# Designing a nanobody against a Sediminispirochaeta response regulator receiver protein

The target is the response regulator receiver protein from Sediminispirochaeta, possibly shown here as a single domain.

Target sequence: MQTFILVEPNELFRLGLTLLFRSVGCEVFPVSSGGAAVALMYSREFYDGILMNSNLRTGVNAADAVSMIRSFSQVPILLFDATFHVRPYDSFCCESMPF

Starting nanobody: QVQLQESGGGLVQAGGSLRLSCAASGRTFSIVAMGWFRQAPGKEREFVAAIWQRIRFSKYVDSVKGRFTISRDNSKNTVYLEMNSLKPEDTAVYYCGALLNLELDFTSPEYINYWGQGTQVTVSS

Co-folded model of the target and the binder:
Amino acid sequence: MQTFILVEPNELFRLGLTLLFRSVGCEVFPVSSGGAAVALMYSREFYDGILMNSNLRTGVNAADAVSMIRSFSQVPILLFDATFHVRPYDSFCCESMPF
Amino acid sequence: QVQLQESGGGLVQAGGSLRLSCAASGRTFSIVAMGWFRQAPGKEREFVAAIWQRIRFSKYVDSVKGRFTISRDNSKNTVYLEMNSLKPEDTAVYYCGALLNLELDFTSPEYINYWGQGTQVTVSS
């Protein structure tokens, strides 16, 4: 089973993506901010990846959130935007997101 | 309740160095980030540097990168700002701030939960 943190500030979109990923057999831990994702990473040692909206309108921006996570983890991070463009932060190409 | 006490300000010639200290007391376990803002006469309080408590992450305003270094001594609940290659435009009152909510951005002064009283830094040409 794949396990992801989902960082999405918009509550309805966060719920929709959570239900979508769970429907294809993923375990999803949804949060609304980069800081909350950092807190999850610190309290739990293993996730298969992080799915993060590239536009975090409140709190630290996505670039800072990635830098925070990289200070202690090499977990794969996938950035997406409102048009569902997916860009791997570490030069991974991930075109097959299940939504 | 958190109290913040700054020290280390003063007068220095351009090119000189100062080290600011900010000691936190009270419920310090709730602090997620500490750092510095500054306010020059007639200007708004601006972000300078911050350091997060439980991760190795620090942030600086572009104008001080490479000259200022923020650091933390967890045993003393104290944050330091080493200021090198000081310029007259660095002249300001420097305020220590503490953020309690990891979900908020330290760089926005309206989110800072506690402030120190400020310490004057004056850089003469």
């Amino acid at each position: 089973m794949q396990t992801f943190i989902l960082v999405e500030p918009n509550e309805l979109f966060r719920l929709g993506l959570t239900l979508l990923f769970r429907s294809v057999g993923c375990e999803v831990f949804p949060v609304s901010s980069g800081g909350a994702a950092v807190a999850l990473m610190y309290s739990r040692e293993f996730y298969d990846g992080i799915l993060m909206n590239s536009n975090l309108r409140t709190g630290v921006n996505a670039a800072d959130a990635v830098s925070m996570i990289r200070s202690f983890s090499q977990v794969p991070i996938l950035l997406f935007d409102a048009t569902f463009h997916v860009r791997p932060y570490d030069s991974f190409c991930c075109e097959s997101m299940p939504f | 309740q958190v109290q913040l006490q700054e020290s280390g300000g003063g007068l220095v010639q351009a090119g000189g160095s100062l080290r600011l200290s900010c000691a936190a007391s009270g419920r310090t376990f709730s602090i997620v980030a500490m750092g510095w803002f500054r306010q020059a006469p007639g200007k708004e309080r601006e972000f300078v540097a911050a350091i997060w408590q439980r991760i190795r992450f620090s942030k600086y305003v572009d104008s001080v990168k490479g000259r200022f270094t923020i650091s933390r001594d967890n045993s003393k609940n104290t944050v330091y700002l080493e200021m090198n290659s000081l310029k007259p435009e660095d002249t300001a009152v420097y305020y220590c701030g503490a953020l309690l909510n990891l979900e908020l951005d330290f760089t926005s002064p309206e989110y800072i939960n506690y402030w120190g009283q400020g310490t004057q830094v004056t850089v003469s040409s």

Every structure and every effect on binding described here comes from computer prediction; none has been measured in a laboratory.

## 1. F57V/L102Y/E103Y

F57V/L102Y/E103Y on the target: probable severe impairment. In the starting design, CDR2 residue Phe57 lies against the target's Asp64, Ser67 and Met68. In CDR3, Leu102 contacts the target's Gly35 and Ala39, and Glu103 contacts its Ala36. With all three changed, the model no longer places the binder reliably. Two bulky tyrosines may crowd the small target residues, but the mutations cannot be separated. The starting design remains the best so far.

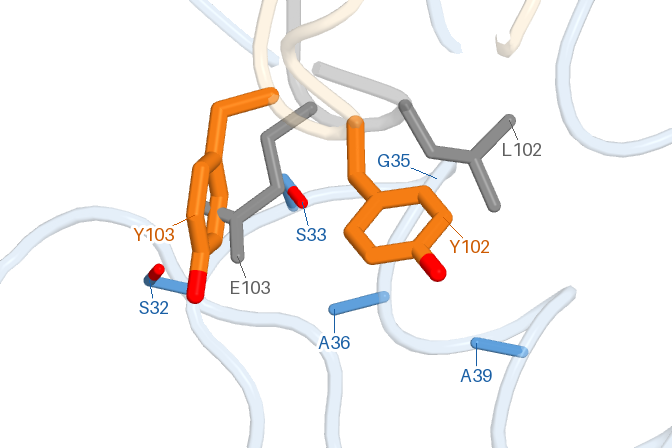
L102Y and E103Y laid onto the earlier pose, with the old side chains in gray, the new ones in orange and target residues including Gly35, Ala36 and Ala39 in blue. The close-ups each come from a single predicted structure, whose polar contacts are dashed; the text follows the consensus of the predictions, so the two can differ.

## 2. R54T/K59N/L102I/E103D

Carrying R54T/K59N/L102I/E103D, the binder is probably a much weaker one than the best design so far, which stays unchanged. Lys59 in CDR2 forms a salt bridge with the target's Asp64, while nearby Arg54 makes only marginal contact with its Tyr42. Leu102 and Glu103 meet the target's Gly35, Ala36 and Ala39. The variant has no dependable predicted pose. Asparagine carries no charge, so losing the salt bridge is a plausible contributor, though not an isolated one.

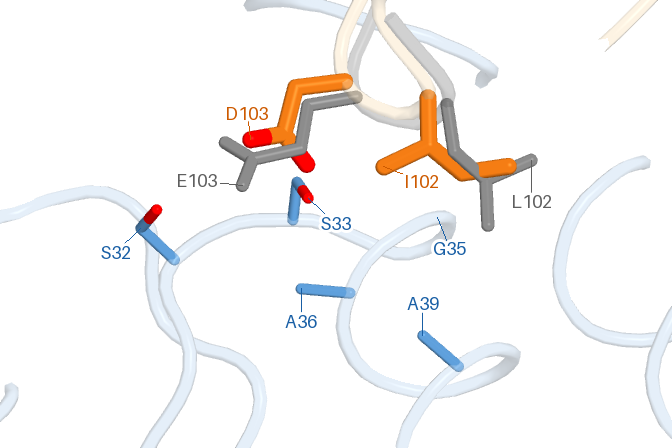
L102I and E103D laid onto the earlier pose, beside target residues including Ser33, Gly35, Ala36 and Ala39.

## 3. I55F/L102Y/E103R/D105S

One would expect the I55F/L102Y/E103R/D105S variant, compared with the best design so far, to bind the target much more weakly. Ile55 in CDR2 sits against the target's Met68 and Phe72; in CDR3, Asp105 lies against its Gly59 and Val60. Leu102 and Glu103 hold the contacts already described. Again the model finds no trustworthy placement. Larger side chains at three positions may fit poorly, but the blame cannot be divided. The starting design is kept.

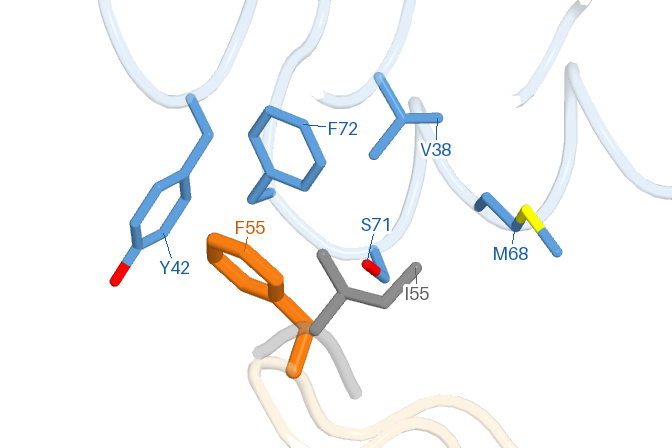
I55F laid onto the earlier pose, near the target's Met68 and Phe72.

## 4. R54T

Per the model, R54T probably impairs recognition of the target, by a plain margin. Arg54 only grazes the target's Tyr42 in the best design so far, whereas Thr54 sits more fully against it. The contacts therefore do not explain the loss. One possibility is that arginine's positive charge helps in a way that a contact list misses. Arg54 stays.

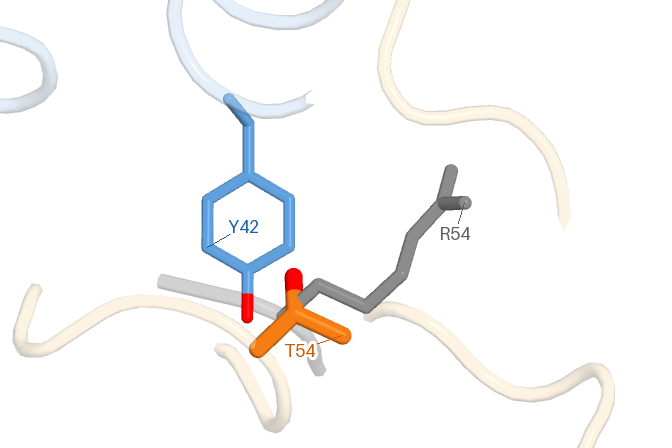
R54T in CDR2, shown with the target's Tyr42.

## 5. R56D

The R56D variant's affinity probably stays level with that of the best design so far. Residue 56, in CDR2, makes only slight contact with the target's Ser71, whether it is arginine or aspartate. Even a reversal of charge has little predicted effect, presumably because the side chain is so lightly engaged. The mutation is not carried forward.

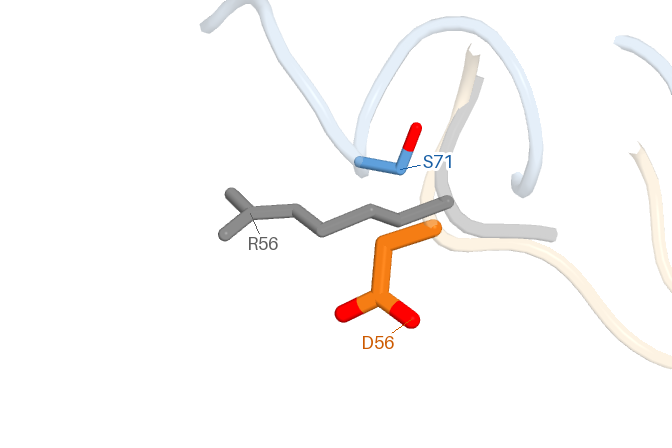
R56D in CDR2, shown with the target's Ser71.

## 6. I55P/R56D/E103D

I55P/R56D/E103D on the target: probable severe impairment. Ile55 starts against the target's Met68 and Phe72, Arg56 touches Ser71 lightly, and Glu103 lies against Ala36. The triple variant gives no reliable pose. Since R56D alone is predicted to be neutral, suspicion falls on I55P, E103D or the combination. Proline restricts the backbone, which might disturb the loop, but nothing here isolates that effect. The starting design still leads.

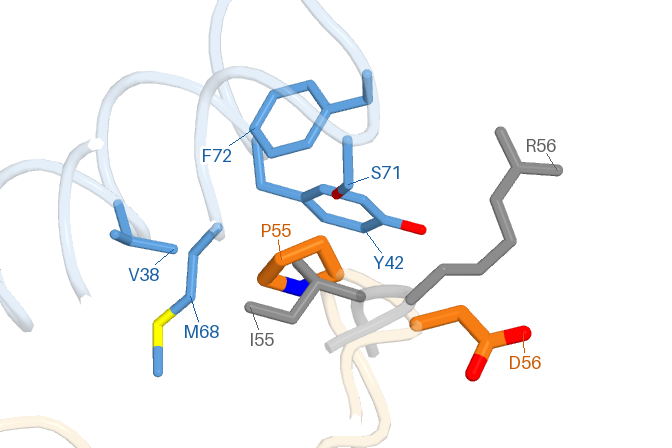
I55P and R56D in CDR2, with target residues including Met68, Ser71 and Phe72.

## 7. F57V/K59H/L104Y

Carrying F57V/K59H/L104Y, the binder is probably far weaker than the best design so far. Phe57 contacts the target's Asp64, Ser67 and Met68, and Lys59 pairs with Asp64. Leu104, in CDR3, only brushes the target's Gly59 and Val60. The predicted pose becomes unreliable. Valine offers less surface than phenylalanine, and histidine is a less dependable positive charge than lysine, so either change could contribute. None of the three is kept.

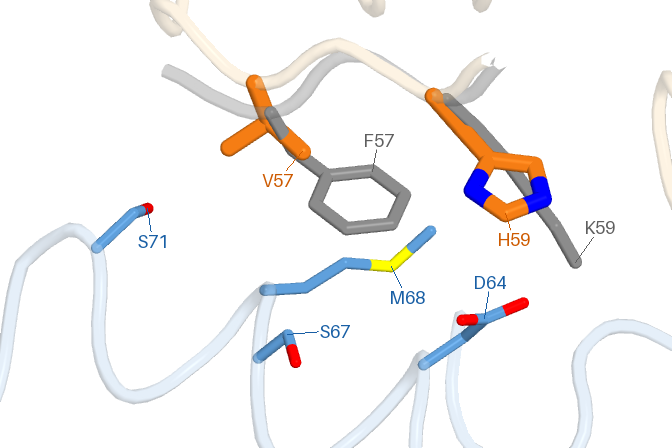
F57V and K59H laid onto the earlier pose, with target residues including Asp64, Ser67 and Met68.

## 8. L102S

One would expect the L102S variant, compared with the best design so far, to bind the target more tightly. Leu102 lies against the target's Gly35 and Ala39; Ser102 makes only light contact with Gly35 and Ala36. Around it, Glu103 exchanges its packing against Ala36 for a hydrogen bond with the target's Ser33. Lys59 loses packing against Asp64 but keeps the salt bridge, and binder Asp105 now lies near that like-charged residue. The smaller serine may let CDR3 settle into a better arrangement. L102S is carried forward.

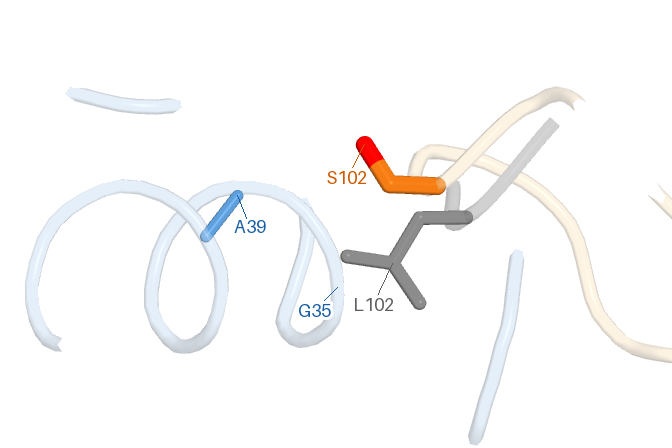
L102S in CDR3, shown with the target's Gly35 and Ala39.

## 9. Q53L/F57W/S102V/E103D

Per the model, Q53L/F57W/S102V/E103D probably enhances recognition of the target. Trp57 keeps the contacts of Phe57 with Asp64, Ser67 and Met68, and adds a hydrogen bond with Ser67. Val102 sits against the target's Ala36, where Ser102 made only light contact. Asp103 retains the hydrogen bond with Ser33 and also packs against it. Residue 53 has no steady target contact before or after, and Lys59 regains its packing on Asp64. Tryptophan's larger aromatic surface is a likely asset, but the four mutations share the credit. All four join the best design so far.

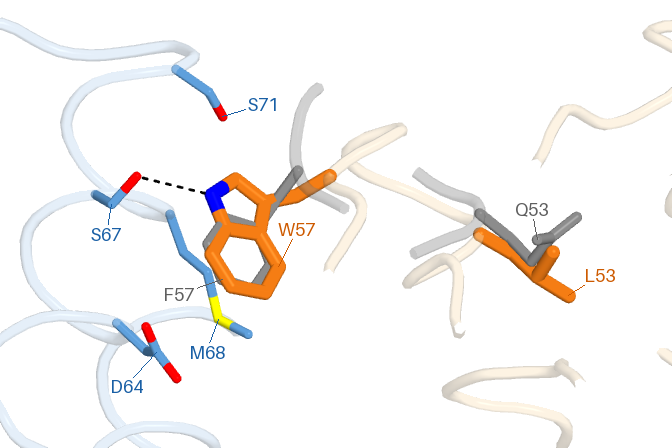
F57W and Q53L in CDR2, with target residues including Asp64, Ser67 and Met68.

## 10. D105N

The D105N variant's affinity probably stays level with that of the best design so far. Residue 105 sits in CDR3 against the target's Gly59 and Val60, and asparagine preserves both contacts. It also removes a negative charge close to the target's Asp64. That relief might have been expected to help, yet the predicted gain does not appear, so the repulsion is probably minor. Asp105 stays for now.

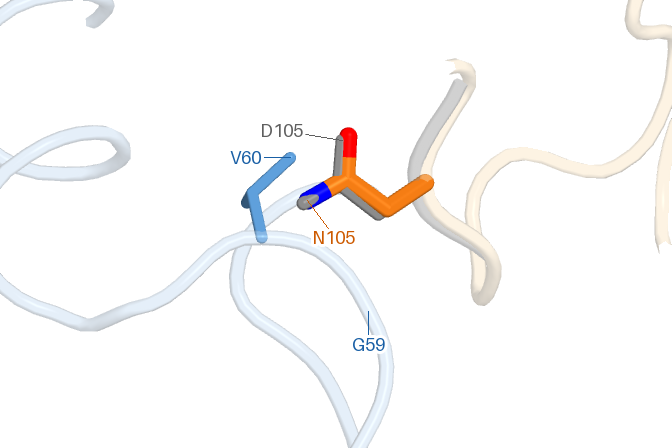
D105N in CDR3, shown with the target's Gly59 and Val60.

## 11. R54Y/V102N/D105S

R54Y/V102N/D105S on the target: probable severe impairment. Tyr54 still lies against the target's Tyr42, and its backbone gains a hydrogen bond there. In CDR3, however, Asn102 has only light contact with Gly35, Ala36 and Ala39, where Val102 packed against Ala36. Ser105 keeps Gly59 but loses Val60. Weaker apolar packing by CDR3 is a reasonable explanation, although the three mutations are not separated. The best design so far is unchanged.

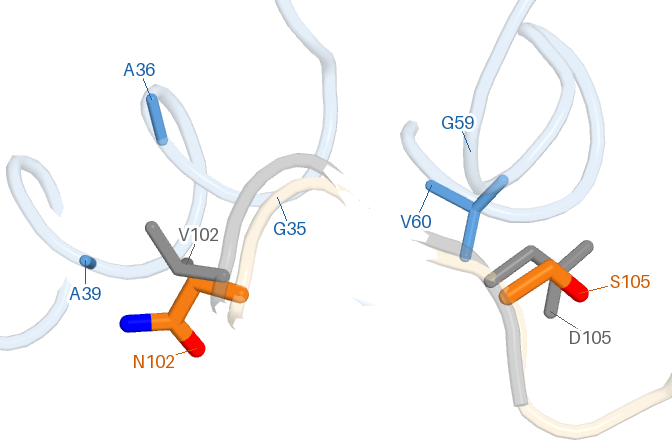
V102N and D105S in CDR3, with target residues including Ala36, Gly59 and Val60.

## 12. R54K/D103E/D105W

Carrying R54K/D103E/D105W, the binder is probably much weaker than the best design so far. Lys54 still contacts the target's Tyr42. Glu103 keeps the hydrogen bond with Ser33 but loses the packing that Asp103 had. Trp105 holds Gly59 and Val60 and reaches Asp64 and Met68 as well. More contacts thus accompany a worse prediction; tryptophan's bulk may impose a strain that the contacts do not show. None of these mutations is retained.

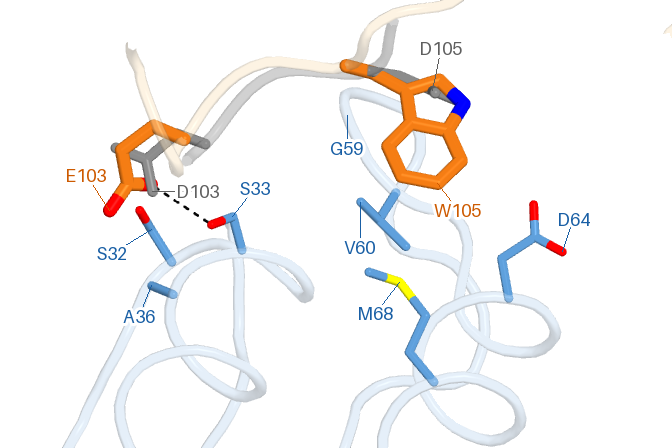
D105W and D103E in CDR3, with target residues including Ser33, Gly59, Val60, Asp64 and Met68.

## 13. I55P

One would expect the I55P variant, compared with the best design so far, to bind the target just as tightly. Ile55 now lies against the target's Val38, Tyr42, Met68 and Phe72, and Pro55 keeps all four contacts. Both side chains are compact and apolar, which probably makes them interchangeable here. In this background, then, proline is not harmful in itself. Ile55 is nonetheless kept.

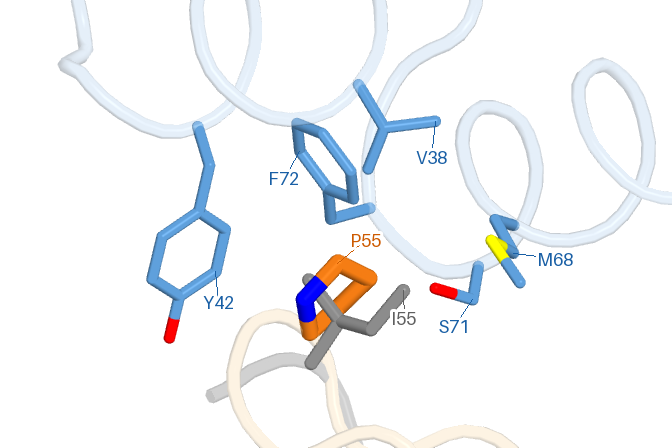
I55P in CDR2, with the target's Val38, Tyr42, Met68 and Phe72 among the residues drawn.

## 14. W57R/V102D/D103N/D105S

Per the model, W57R/V102D/D103N/D105S probably impairs recognition of the target severely. The mutations replace Trp57, which contacts Asp64, Ser67 and Met68; Val102, against Ala36; Asp103, bound to Ser33; and Asp105, against Gly59 and Val60. No dependable pose remains. Losing the aromatic side chain at 57 and placing a charge at 102 are both plausible causes, but they cannot be told apart. The best design so far stands.

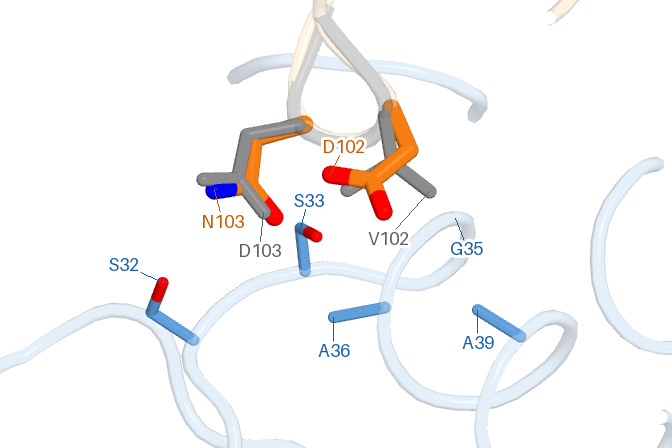
V102D and D103N laid onto the earlier pose, with target residues including Ser33 and Ala36.

## 15. S58T/L104R/D105N

The S58T/L104R/D105N variant's affinity probably rises above that of the best design so far. Binder residue 58, in CDR2, has no steady target contact before or after. Arg104 touches the target's Thr58, Gly59 and Val60 lightly, adding Thr58 to the contacts of Leu104. Asn105 keeps Gly59 and Val60 while removing the negative charge near Asp64. Lys59 loses packing on Asp64 but not its salt bridge. Because D105N alone is predicted to be neutral, the gain probably needs S58T, L104R or the combination; the contacts do not settle which. All three mutations are carried forward.

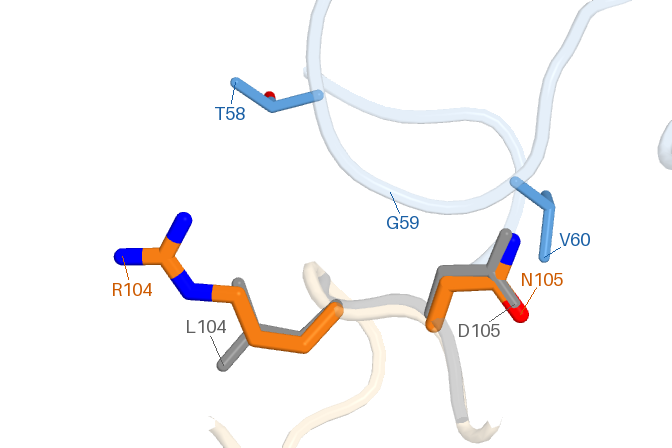
D105N and L104R in CDR3, shown with the target's Thr58, Gly59 and Val60.

## 16. R54T/I55L/W57Y/V102Y

R54T/I55L/W57Y/V102Y on the target: probable severe impairment. In the best design so far, Arg54 lies against the target's Tyr42 and its backbone hydrogen-bonds there. Ile55 covers Val38, Tyr42, Met68 and Phe72; Trp57 holds Asp64, Ser67 and Met68; and Val102 meets Gly35 and Ala36. The variant leaves the model without a credible placement. A large tyrosine at 102, facing glycine and alanine, may be too bulky, though three other mutations accompany it. None is kept.

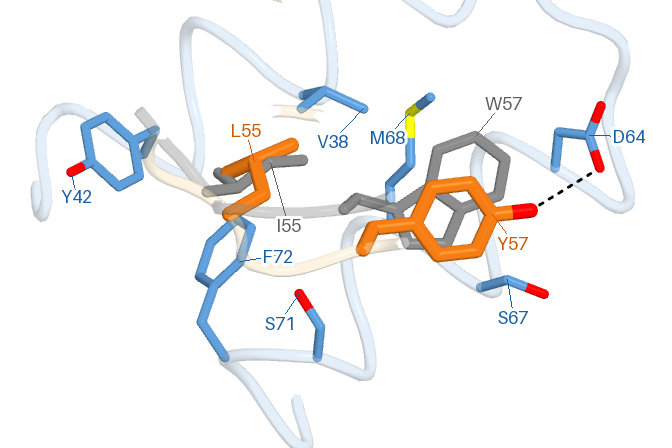
I55L and W57Y in CDR2, with target residues including Tyr42, Asp64, Ser67, Met68 and Phe72.

## 17. I55P

Carrying I55P, now tested in the newer background, the binder is probably no different from the best design so far. Pro55 again keeps the contacts with the target's Val38, Tyr42, Met68 and Phe72. Nearby, Trp52 gains contact with Val60, while the backbone hydrogen bond from Arg54 to Tyr42 disappears. These small shifts may offset each other. Ile55 remains.

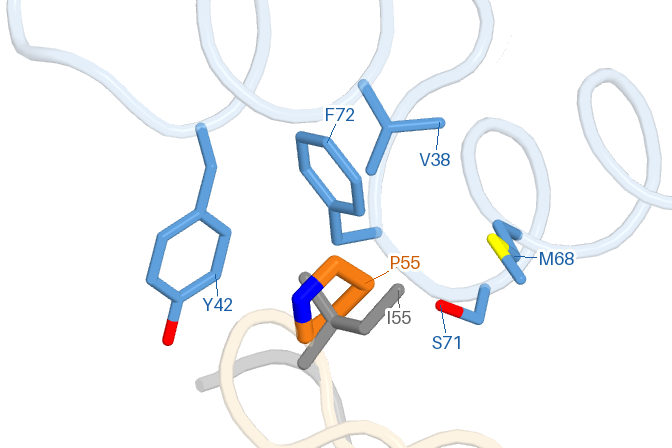
I55P in CDR2, in the later background, with the target's Val38, Tyr42, Met68 and Phe72 among the residues drawn.

## The final design

The overall best is the variant from the fifteenth trial. Relative to the start it carries Q53L/F57W/S58T/L102V/E103D/L104R/D105N, and it is predicted to bind far better.

Final nanobody: QVQLQESGGGLVQAGGSLRLSCAASGRTFSIVAMGWFRQAPGKEREFVAAIWLRIRWTKYVDSVKGRFTISRDNSKNTVYLEMNSLKPEDTAVYYCGALLNVDRNFTSPEYINYWGQGTQVTVSS

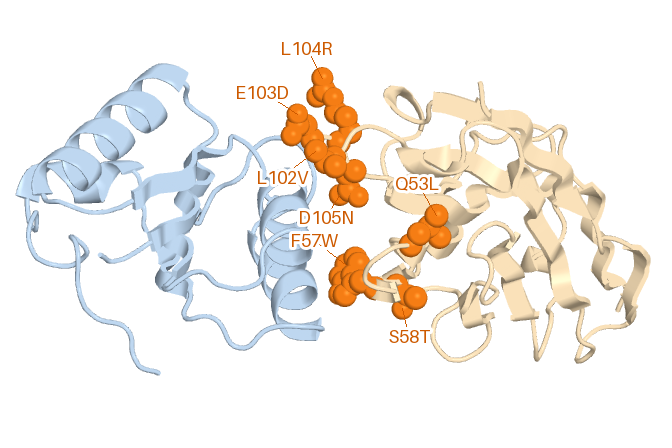
The whole final complex, with the target in pale blue, the binder in pale orange and the side chains that differ from the start as orange spheres.

## What this target wants from a binder

The predictions favor a CDR2 that covers the target's two helices with apolar and aromatic side chains. Trp52, never varied, lies against Met68. Position 55 suits a compact apolar residue: isoleucine and proline perform alike in the later backgrounds, while phenylalanine and leucine appear only in failed combinations. Position 57 appears to favor a large aromatic, with tryptophan arriving in a successful group; valine, arginine and tyrosine occur only in failed ones.

Charge matters at selected points. Lys59 pairs with Asp64, and both variants that replace it fare badly, though never alone. Arg54 is worth keeping, since threonine by itself is predicted to be worse. Position 56 tolerates a change from arginine to aspartate.

In CDR3, position 102 faces small residues, Gly35 and Ala36. Serine improves on leucine there by itself, and valine later arrives in a successful group; tyrosine, isoleucine, asparagine and aspartate appear only in failures. At 103, a short acidic residue can bond with Ser33, but its benefit depends on context, because E103D also occurs in two failed combinations. At 105, aspartate and asparagine are equivalent when tested alone, and serine and tryptophan are best treated with caution. Arg104 belongs to a successful group, but its own contribution remains unproven.

The broader lesson is that more contact does not guarantee a better prediction: fit and charge have to agree with it.